The target is the bacterial large ribosomal subunit protein bL21.

Target sequence: MYAIVDVGGKQYKVEEEQIIYVEKVKSVEAGDEITLDKVLFLKTDENSKVGTPYVDGAKVVAEVVEHGKDRKVQIVKFEGRKNYRRKKGHRQPYTALKVKEIQG

Starting nanobody, numbered sequentially rather than by an antibody scheme: QVQLVESGGGSVQAGGSLRLSCAASGSISNIISMGWYRQAPGKQRELVAAIYSNGGTRYADFVKGRFTISRDNAKNTVYLQMNSLKPEDTAVYYCKARKYDPYRPYLLHSYWGQGTQVTVSS

Computed backbone of the complex, before any changes:
Amino acid sequence: MYAIVDVGGKQYKVEEEQIIYVEKVKSVEAGDEITLDKVLFLKTDENSKVGTPYVDGAKVVAEVVEHGKDRKVQIVKFEGRKNYRRKKGHRQPYTALKVKEIQG
Amino acid sequence: QVQLVESGGGSVQAGGSLRLSCAASGSISNIISMGWYRQAPGKQRELVAAIYSNGGTRYADFVKGRFTISRDNAKNTVYLQMNSLKPEDTAVYYCKARKYDPYRPYLLHSYWGQGTQVTVSS
């Protein structure tokens, strides 16, 4: 069983017990549970449901695991004149969500 | 706040039946799901069955058609009919509700009952 959800304009394939990393969700803390209601597609063992644009009544319950920042973006400095392809610390804020339950 | 009160637990012989009830009271609007979880000694709490606001239901694989969850909206009560009980069904059974936060509709709150003991003798 899996779903495809829209979170912040991006699409994610989600399965229960999976951790997904989305753009930081404000006003929630680790341990909180949230819904992801924009379910575009739901696949069960026996059938599938396609949203128009969303599957009616479907929800994904997720637990906030943490807020953090991505690993440093690699900016590699080319030899020659250099220093423009070098690894630099650039972190994007994220929220890790553990998928607790796909309701459909 | 939601209060959940379970009842209907007890002792029964293998092959017997029990019916658990969970009555919800308080601020019960915006509940999106209610369900039953169980916890045997030394094990983690696990889902048994859930019923959603859209009427959909879900059962754990170990239920295998033996249990049925239902809801009486007039009484704000969810039932778990347990048939063909086995000794491995022995556990404390907890009612759980999930409800939207009144100010942040994507945020959920969970509420638990105190649990009701089910004991199945072989």
């Amino acid at each position: 069983m899996y779903a495809i959800v829209d979170v912040g304009g991006k699409q994610y394939k989600v399965e229960e017990e999976q951790i997904i990393y989305v753009e930081k969700v404000k006003s929630v803390e680790a341990g909180d549970e949230i819904t992801l209601d924009k379910v575009l597609f739901l696949k069960t063992d026996e059938n599938s449901k396609v949203g128009t644009p969303y599957v009616d009544g479907a929800k994904v319950v997720a637990e906030v695991v943490e807020h953090g920042k991505d690993r440093k973006v690699q900016i590699v400095k080319f030899e020659g004149r250099k220093n423009y392809r070098r690894k630099k610390g650039h972190r994007q804020p994220y929220t890790a969500l553990k998928v607790k339950e796909i309701q459909g | 706040q939601v209060q959940l009160v379970e009842s209907g637990g007890g002792s029964v012989q293998a092959g017997g039946s029990l019916r658990l009830s969970c009555a919800a009271s308080g601020s019960i609007s915006n509940i999106i799901s209610m369900g039953w979880y169980r916890q045997a000694p030394g094990k983690q709490r696990e889902l048994v069955a859930a019923i959603y606001s859209n009427g959909g239901t879900r059962y754990a694989d170990f239920v295998k058609g033996r249990f049925t969850i239902s809801r009486d909206n007039a009484k704000n009560t969810v039932y778990l009919q347990m048939n063909s009980l086995k000794p491995e069904d022995t556990a404390v059974y907890y009612c759980k509700a999930r409800k939207y936060d009144p100010y942040r509709p994507y945020l959920l709150h969970s509420y638990w009952g105190q649990g009701t003991q089910v004991t199945v003798s072989s």

Every structure and outcome here comes from computational prediction, and none has been confirmed by experiment.

## Candidate 1: Pro105Gln

Problem: Is Pro105Gln, in the binder's CDR3, a good idea or a bad idea for binding?

Solution: A good idea, as predicted affinity rises. The proline makes no steady contact, while Gln105 hydrogen-bonds through its backbone to the target's Ser27. Proline has a rigid ring and no backbone NH, so replacing it may free the loop to make this bond. The mutation joins the baseline.

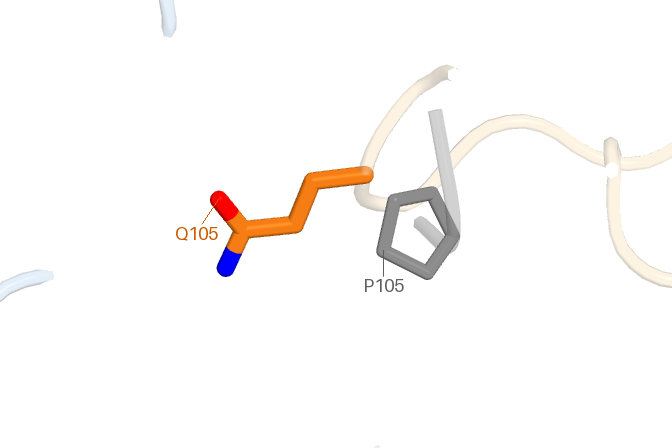
Pro105Gln, with the old binder overlaid on the new pose, the old side chain gray and the new one orange; target residues, blue in these close-ups, are too distant to appear. The close-ups each come from a single predicted structure, whose polar contacts are dashed; the description keeps to bonds found in a majority of the models.

## Candidate 2: Ser33Leu/Asn54Ser

Problem: Does Ser33Leu/Asn54Ser, in CDR1 and CDR2, make a better binder?

Solution: No, the prediction is for a far worse one. In the baseline, Ser33 grazes the target's Gln103 and Asn54 rests against its Gly57. The double mutant finds no reliable binding pose. Leucine may crowd its site or serine may fall short, but we can't separate the two. The baseline stays.

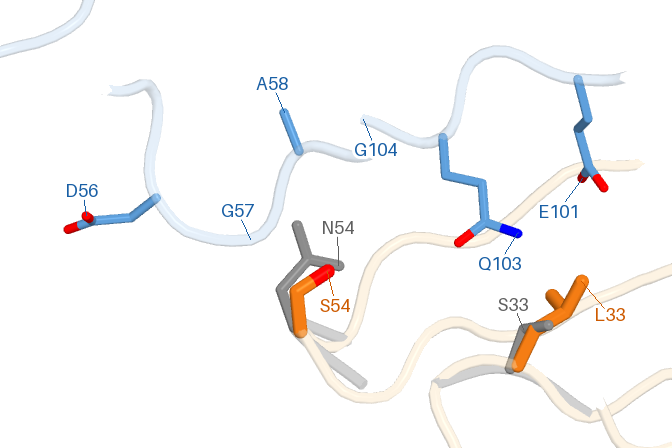
Ser33Leu/Asn54Ser overlaid on the earlier pose, near target residues including Gly57 and Gln103.

## Candidate 3: Leu107Tyr

Problem: Is Leu107Tyr, in CDR3, likely to hurt the interaction?

Solution: Yes, it is predicted to hurt badly. Both side chains lie against the target's Asp32, but with tyrosine, the binder's Tyr100 loses its contacts with target Thr35 and Asp37. New salt bridges elsewhere don't compensate. The larger ring may shift how the loop sits, and we keep leucine.

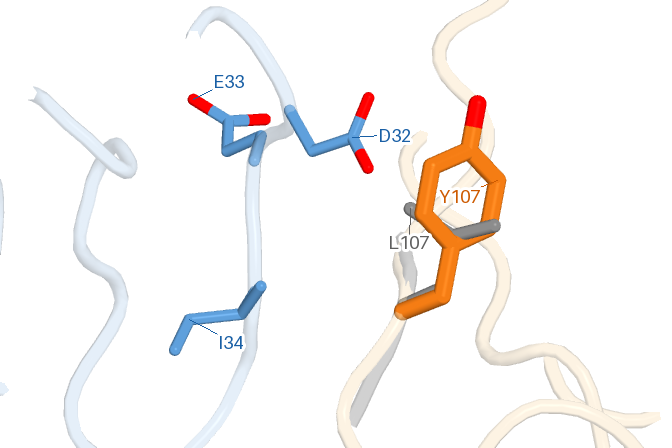
Leu107Tyr beside target Asp32, Glu33 and Ile34.

## Candidate 4: Ser33Gly

Problem: Good idea or bad idea for binding: Ser33Gly in CDR1?

Solution: A bad idea, since predicted binding drops. Serine's faint contact with target Gln103 disappears, and the binder's Tyr100 no longer leans on target Lys59. So little direct contact is at stake that glycine's flexibility may be the real cost. Serine stays.

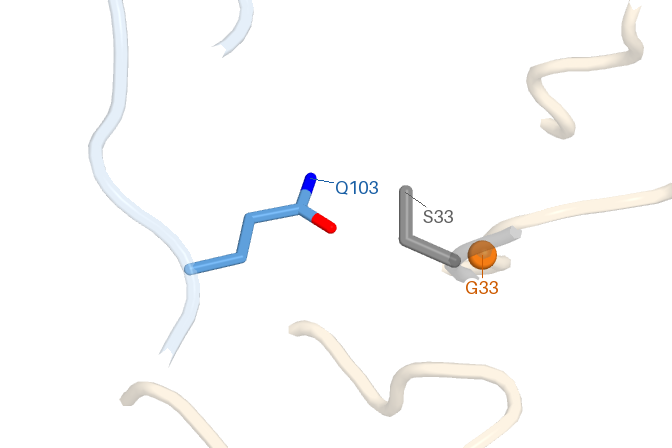
Ser33Gly near target Gln103.

## Candidate 5: Ile32Val

Problem: Does Ile32Val, in CDR1, improve the binder?

Solution: No, modelled binding is weaker. Isoleucine and valine both press against the target's Lys59, so the contacts don't explain the drop. Valine, one carbon smaller, may simply cover less surface. The baseline is unchanged.

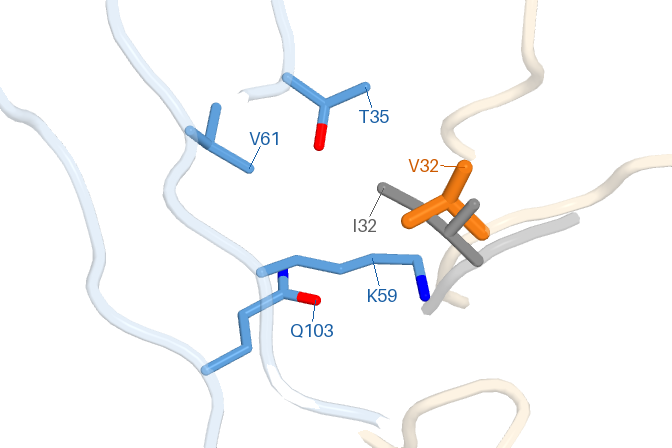
Ile32Val with target Thr35, Lys59, Val61 and Gln103.

## Candidate 6: Ile32Asn

Problem: Should we expect Ile32Asn to harm the interaction?

Solution: No, it is predicted to help. Asn32 trades the hydrophobic contact with target Lys59 for a hydrogen bond to target Gln103, and the binder's Tyr100 now hydrogen-bonds to Lys59. An amide probably suits these polar neighbours better than either isoleucine or valine. Asn32 joins Gln105 in the baseline.

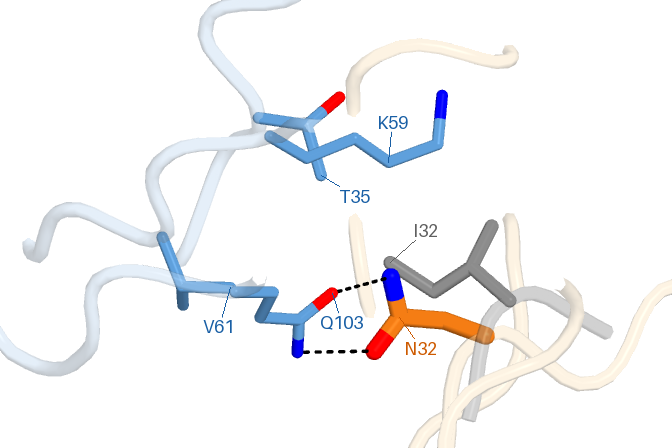
Ile32Asn with target Thr35, Lys59, Val61 and Gln103.

## Candidate 7: Tyr52Trp

Problem: Is Tyr52Trp, in CDR2, a good or a bad move for binding?

Solution: A very bad one, by the prediction. Tyr52 hydrogen-bonds to the target's Glu101 and lies against both Glu101 and Gln103. With tryptophan, the complex can't be modelled with confidence. Its double ring lacks the hydroxyl and may be too bulky for this strand's surface. We keep tyrosine.

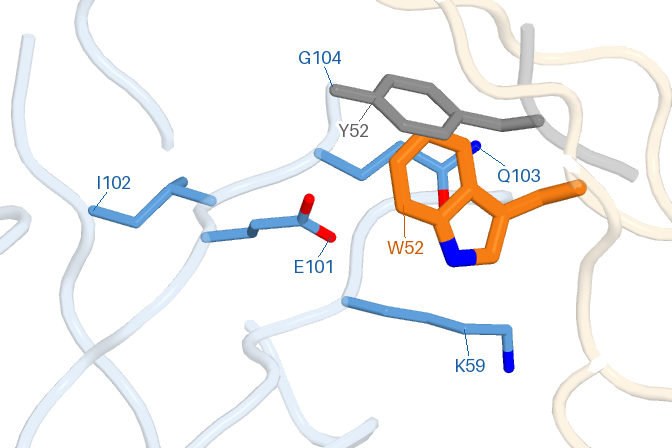
Tyr52Trp near target residues including Glu101 and Gln103.

## Candidate 8: Arg58His

Problem: Does Arg58His, in CDR2, make this a better binder?

Solution: No, it is predicted to be far worse. Arg58 forms a salt bridge with the target's Glu16, and the histidine version has no convincing pose. Histidine is shorter and mostly uncharged at neutral pH, so it probably can't sustain that pairing. Arginine stays.

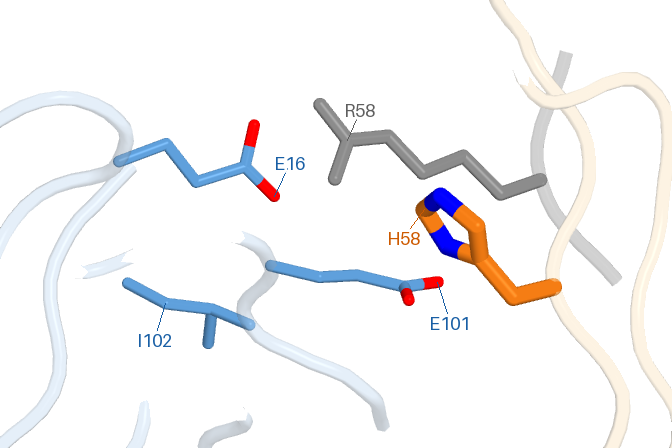
Arg58His with target Glu16, Glu101 and Ile102.

## Candidate 9: Arg104Asn

Problem: Is Arg104Asn, in CDR3, likely to weaken the interaction?

Solution: No, predicted binding stays about the same. Both residues hydrogen-bond to the backbone of target Ser27, which suggests that this contact needs no positive charge. The bond between binder Tyr100 and target Lys59 disappears at no evident cost. With no gain, the baseline keeps Arg104.

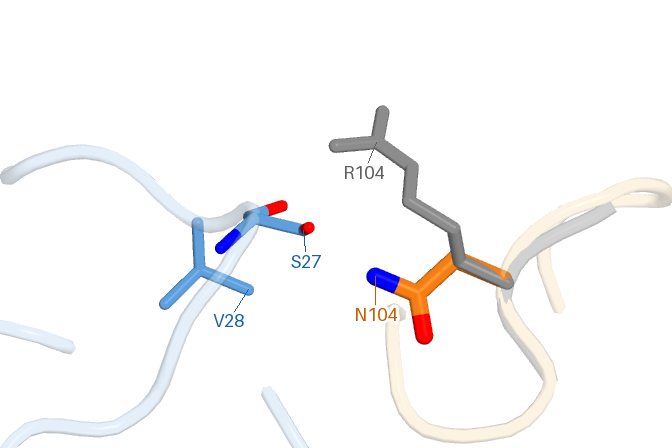
Arg104Asn beside target Ser27 and Val28.

## Candidate 10: Tyr100Lys/Arg104Asn

Problem: Is the CDR3 pair Tyr100Lys/Arg104Asn a good idea or a bad idea?

Solution: A good idea, with higher predicted affinity. The binder's new Lys100 keeps tyrosine's contact with target Thr35 but gives up those with Lys59. Asn104 preserves the bond to target Ser27, and binder Tyr106 gains a contact with target Val25.

Arg104Asn alone was neutral, so the gain probably comes from the lysine, alone or in combination. Its long chain can lie against Thr35, and its charge may suit the target's nearby Asp37, although no salt bridge shows here. Both mutations enter the baseline.

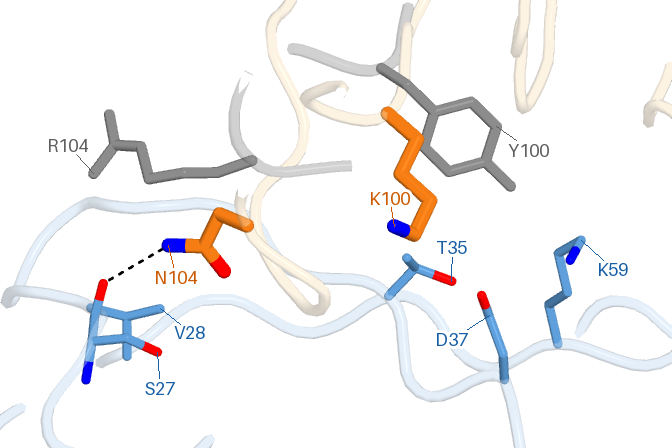
Tyr100Lys/Arg104Asn with target Ser27, Val28, Thr35, Asp37 and Lys59.

## Candidate 11: Lys100Thr

Problem: Does Lys100Thr make the nanobody a better binder?

Solution: No, a worse one in the prediction. Lysine sits firmly against the target's Thr35, whereas the short, neutral threonine only brushes it. Reach and positive charge may both matter here, and lysine stays.

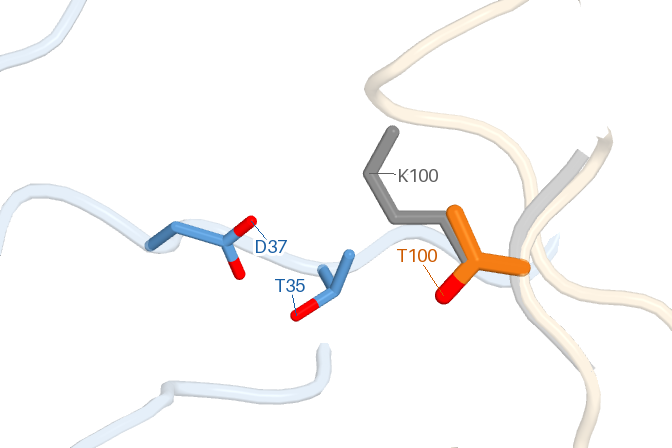
Lys100Thr near target Thr35 and Asp37.

## Candidate 12: Leu107Gly/Leu108Pro

Problem: Is Leu107Gly/Leu108Pro, in CDR3, likely to hurt binding?

Solution: Yes, the expected loss is severe. Leu107 normally rests on the target's Asp32. Leu108 pairs backbone to backbone with target Glu33 and nestles against Glu33, Ile34, Thr35 and Val61. The mutant has no dependable pose. Glycine removes a side chain and proline can't donate a backbone hydrogen bond, so either could be responsible. Both leucines stay.

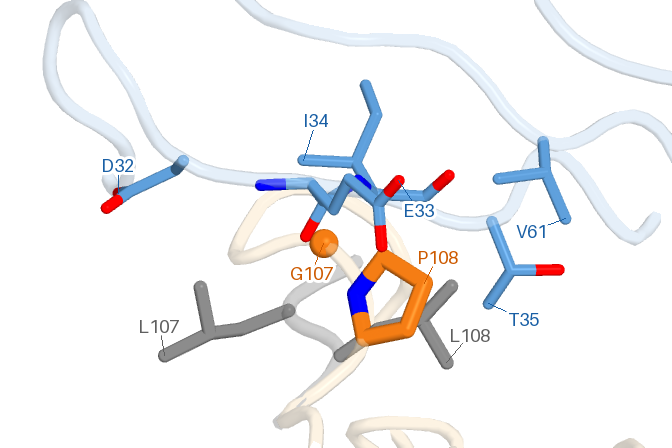
Leu107Gly/Leu108Pro overlaid on the earlier pose, with target Asp32, Glu33, Ile34, Thr35 and Val61.

## Candidate 13: Arg98Leu

Problem: Good or bad for binding: Arg98Leu in CDR3?

Solution: Bad, as computed affinity falls. Arg98 forms salt bridges with the target's Glu33 and Glu101 and also lies against Val61. Leucine loses both bridges and only skims Glu33 and Val61. It does remove a positive charge close to the target's own Lys100, and binder Lys96 steps in to pair with Glu33, but the double bridge seems to be worth more. We keep arginine.

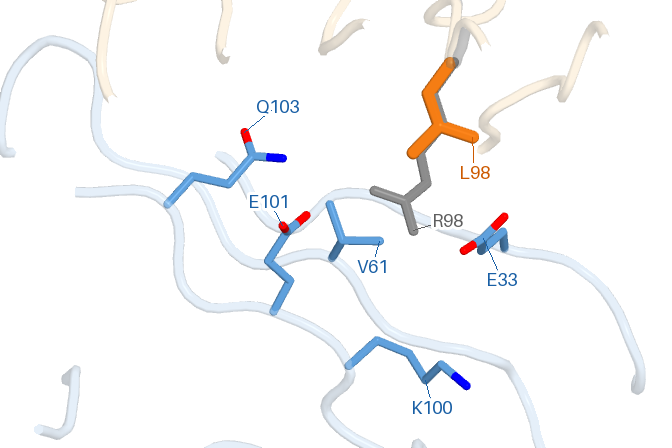
Arg98Leu with target Glu33, Val61, Lys100, Glu101 and Gln103.

## Candidate 14: Tyr106Leu/Ser110Gly

Problem: Does Tyr106Leu/Ser110Gly, in CDR3, give a better binder?

Solution: No, predicted binding is much weaker. Tyr106 covers the target's hydrophobic Val25, Ile34 and Leu36. Leucine keeps the backbone bond to target Thr35 but reaches only Ile34 of those three. Position 110 loses a slight contact with target Glu33. The lost hydrophobic coverage is a plausible cause, though a more flexible loop could also contribute. Neither mutation is kept.

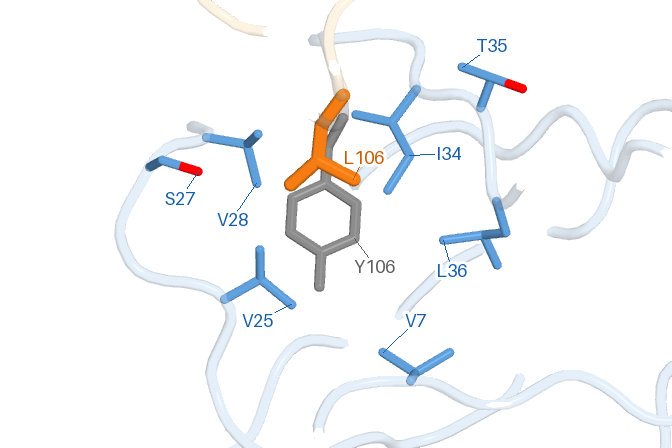
Tyr106Leu among target residues including Val25, Ile34, Thr35 and Leu36.

## Candidate 15: Leu108Val

Problem: Should we expect Leu108Val to damage the interaction?

Solution: Yes, and by a lot. Valine keeps the backbone bond to target Glu33 and most of leucine's contacts, but no longer reaches target Val61. Binder Asn32 also lets go of target Gln103, and binder Lys100 leaves Thr35 while gaining a salt bridge to Asp37. A shorter side chain may underfill the site and unsettle its neighbours. Leucine stays.

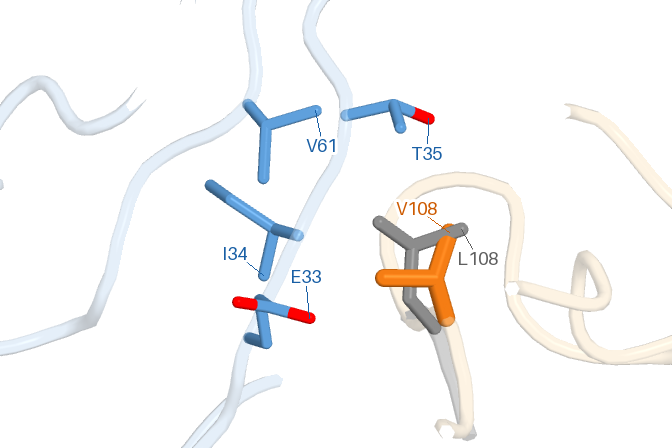
Leu108Val with target Glu33, Ile34, Thr35 and Val61.

## Candidate 16: Leu108Tyr

Problem: Is Leu108Tyr a good idea or a bad idea?

Solution: A bad idea, with a steep fall in predicted binding. Leucine's close fit against target Glu33, Ile34, Thr35 and Val61 gives way to a complex with no trustworthy pose. Since valine also fares poorly, the site seems to need a particular size and shape. The baseline holds.

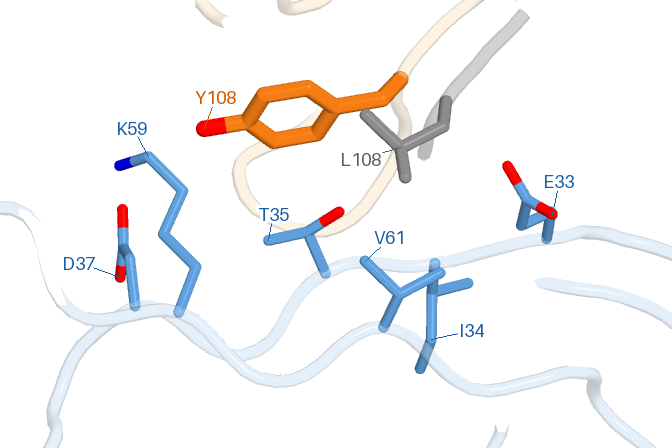
Leu108Tyr near target residues including Glu33, Ile34, Thr35 and Val61.

## Candidate 17: Arg58Phe

Problem: Does Arg58Phe improve the binder?

Solution: No, it is modelled as far worse. The salt bridge to target Glu16 vanishes and phenylalanine finds no lasting contact in its place. Binder Asn32 also loses its bond to target Gln103. Together with the histidine result, this suggests that position 58 needs a long, positive side chain, so arginine stays.

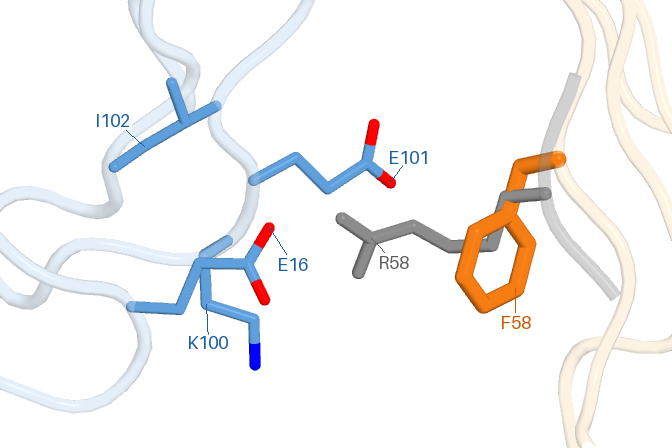
Arg58Phe with target Glu16, Lys100, Glu101 and Ile102.

## Candidate 18: Tyr106Phe/Leu108Phe

Problem: Is Tyr106Phe/Leu108Phe likely to hurt the interaction?

Solution: Yes, the predicted drop is large. Both phenylalanines keep their predecessors' contacts, including the backbone bonds to target Thr35 and Glu33, so local contacts don't explain it. Farther away, binder Asn32 loses target Gln103 and binder Asn54 loses target Gly57. A ring at 108 may shift the whole nanobody, but we can't rule out the missing hydroxyl at 106. The baseline stays.

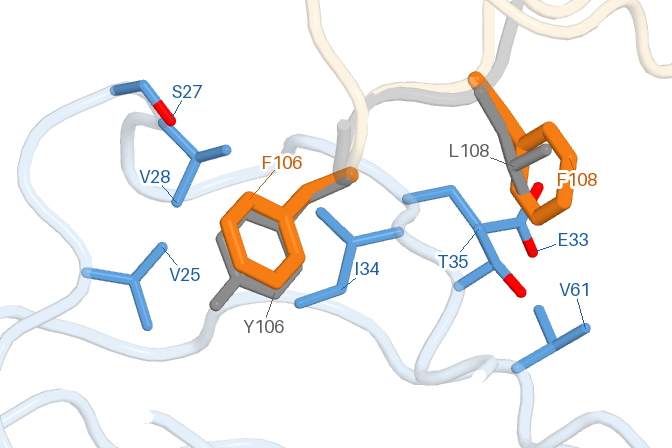
Tyr106Phe/Leu108Phe among target residues including Val25, Glu33, Ile34, Thr35 and Val61.

## What the predictions favor

The best design is candidate 10, which carries Ile32Asn/Tyr100Lys/Arg104Asn/Pro105Gln. It is predicted to bind far better than the starting nanobody, with a confidently modelled interface.

Final sequence: QVQLVESGGGSVQAGGSLRLSCAASGSISNINSMGWYRQAPGKQRELVAAIYSNGGTRYADFVKGRFTISRDNAKNTVYLQMNSLKPEDTAVYYCKARKKDPYNQYLLHSYWGQGTQVTVSS

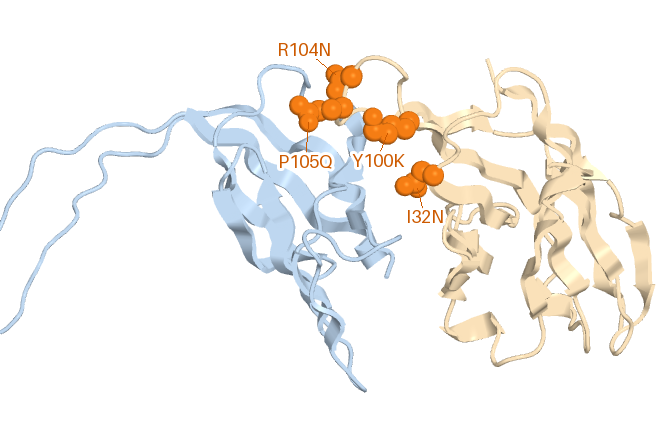
The final complex, with the target in pale blue, the binder in pale orange and the mutated side chains as orange spheres.

The predictions favor a CDR3 that pairs with the target's strand at Glu33 and Thr35 through the backbones of binder residues 108 and 106. Leucine is the best fit tried at 108, where it reaches target Val61. Tyr106 covers the target's Val25, Ile34 and Leu36, and Leu107 rests on its Asp32.

Around that core, the models prefer long, positive binder side chains: Arg58 for target Glu16, Arg98 for target Glu33 and Glu101, and lysine at 100 against target Thr35. Polar contacts complete the interface. Binder Asn32 bonds to target Gln103, with Tyr52 lying against the same residue, and binder Asn54 bonds to the backbone of target Gly57. Either arginine or asparagine at 104 serves target Ser27, and glutamine beats proline at 105.

The predictions argue against replacing either salt-bridging arginine, resizing Leu108, adding bulk at 52 or 107, putting glycine at 33, or using a short side chain at 100.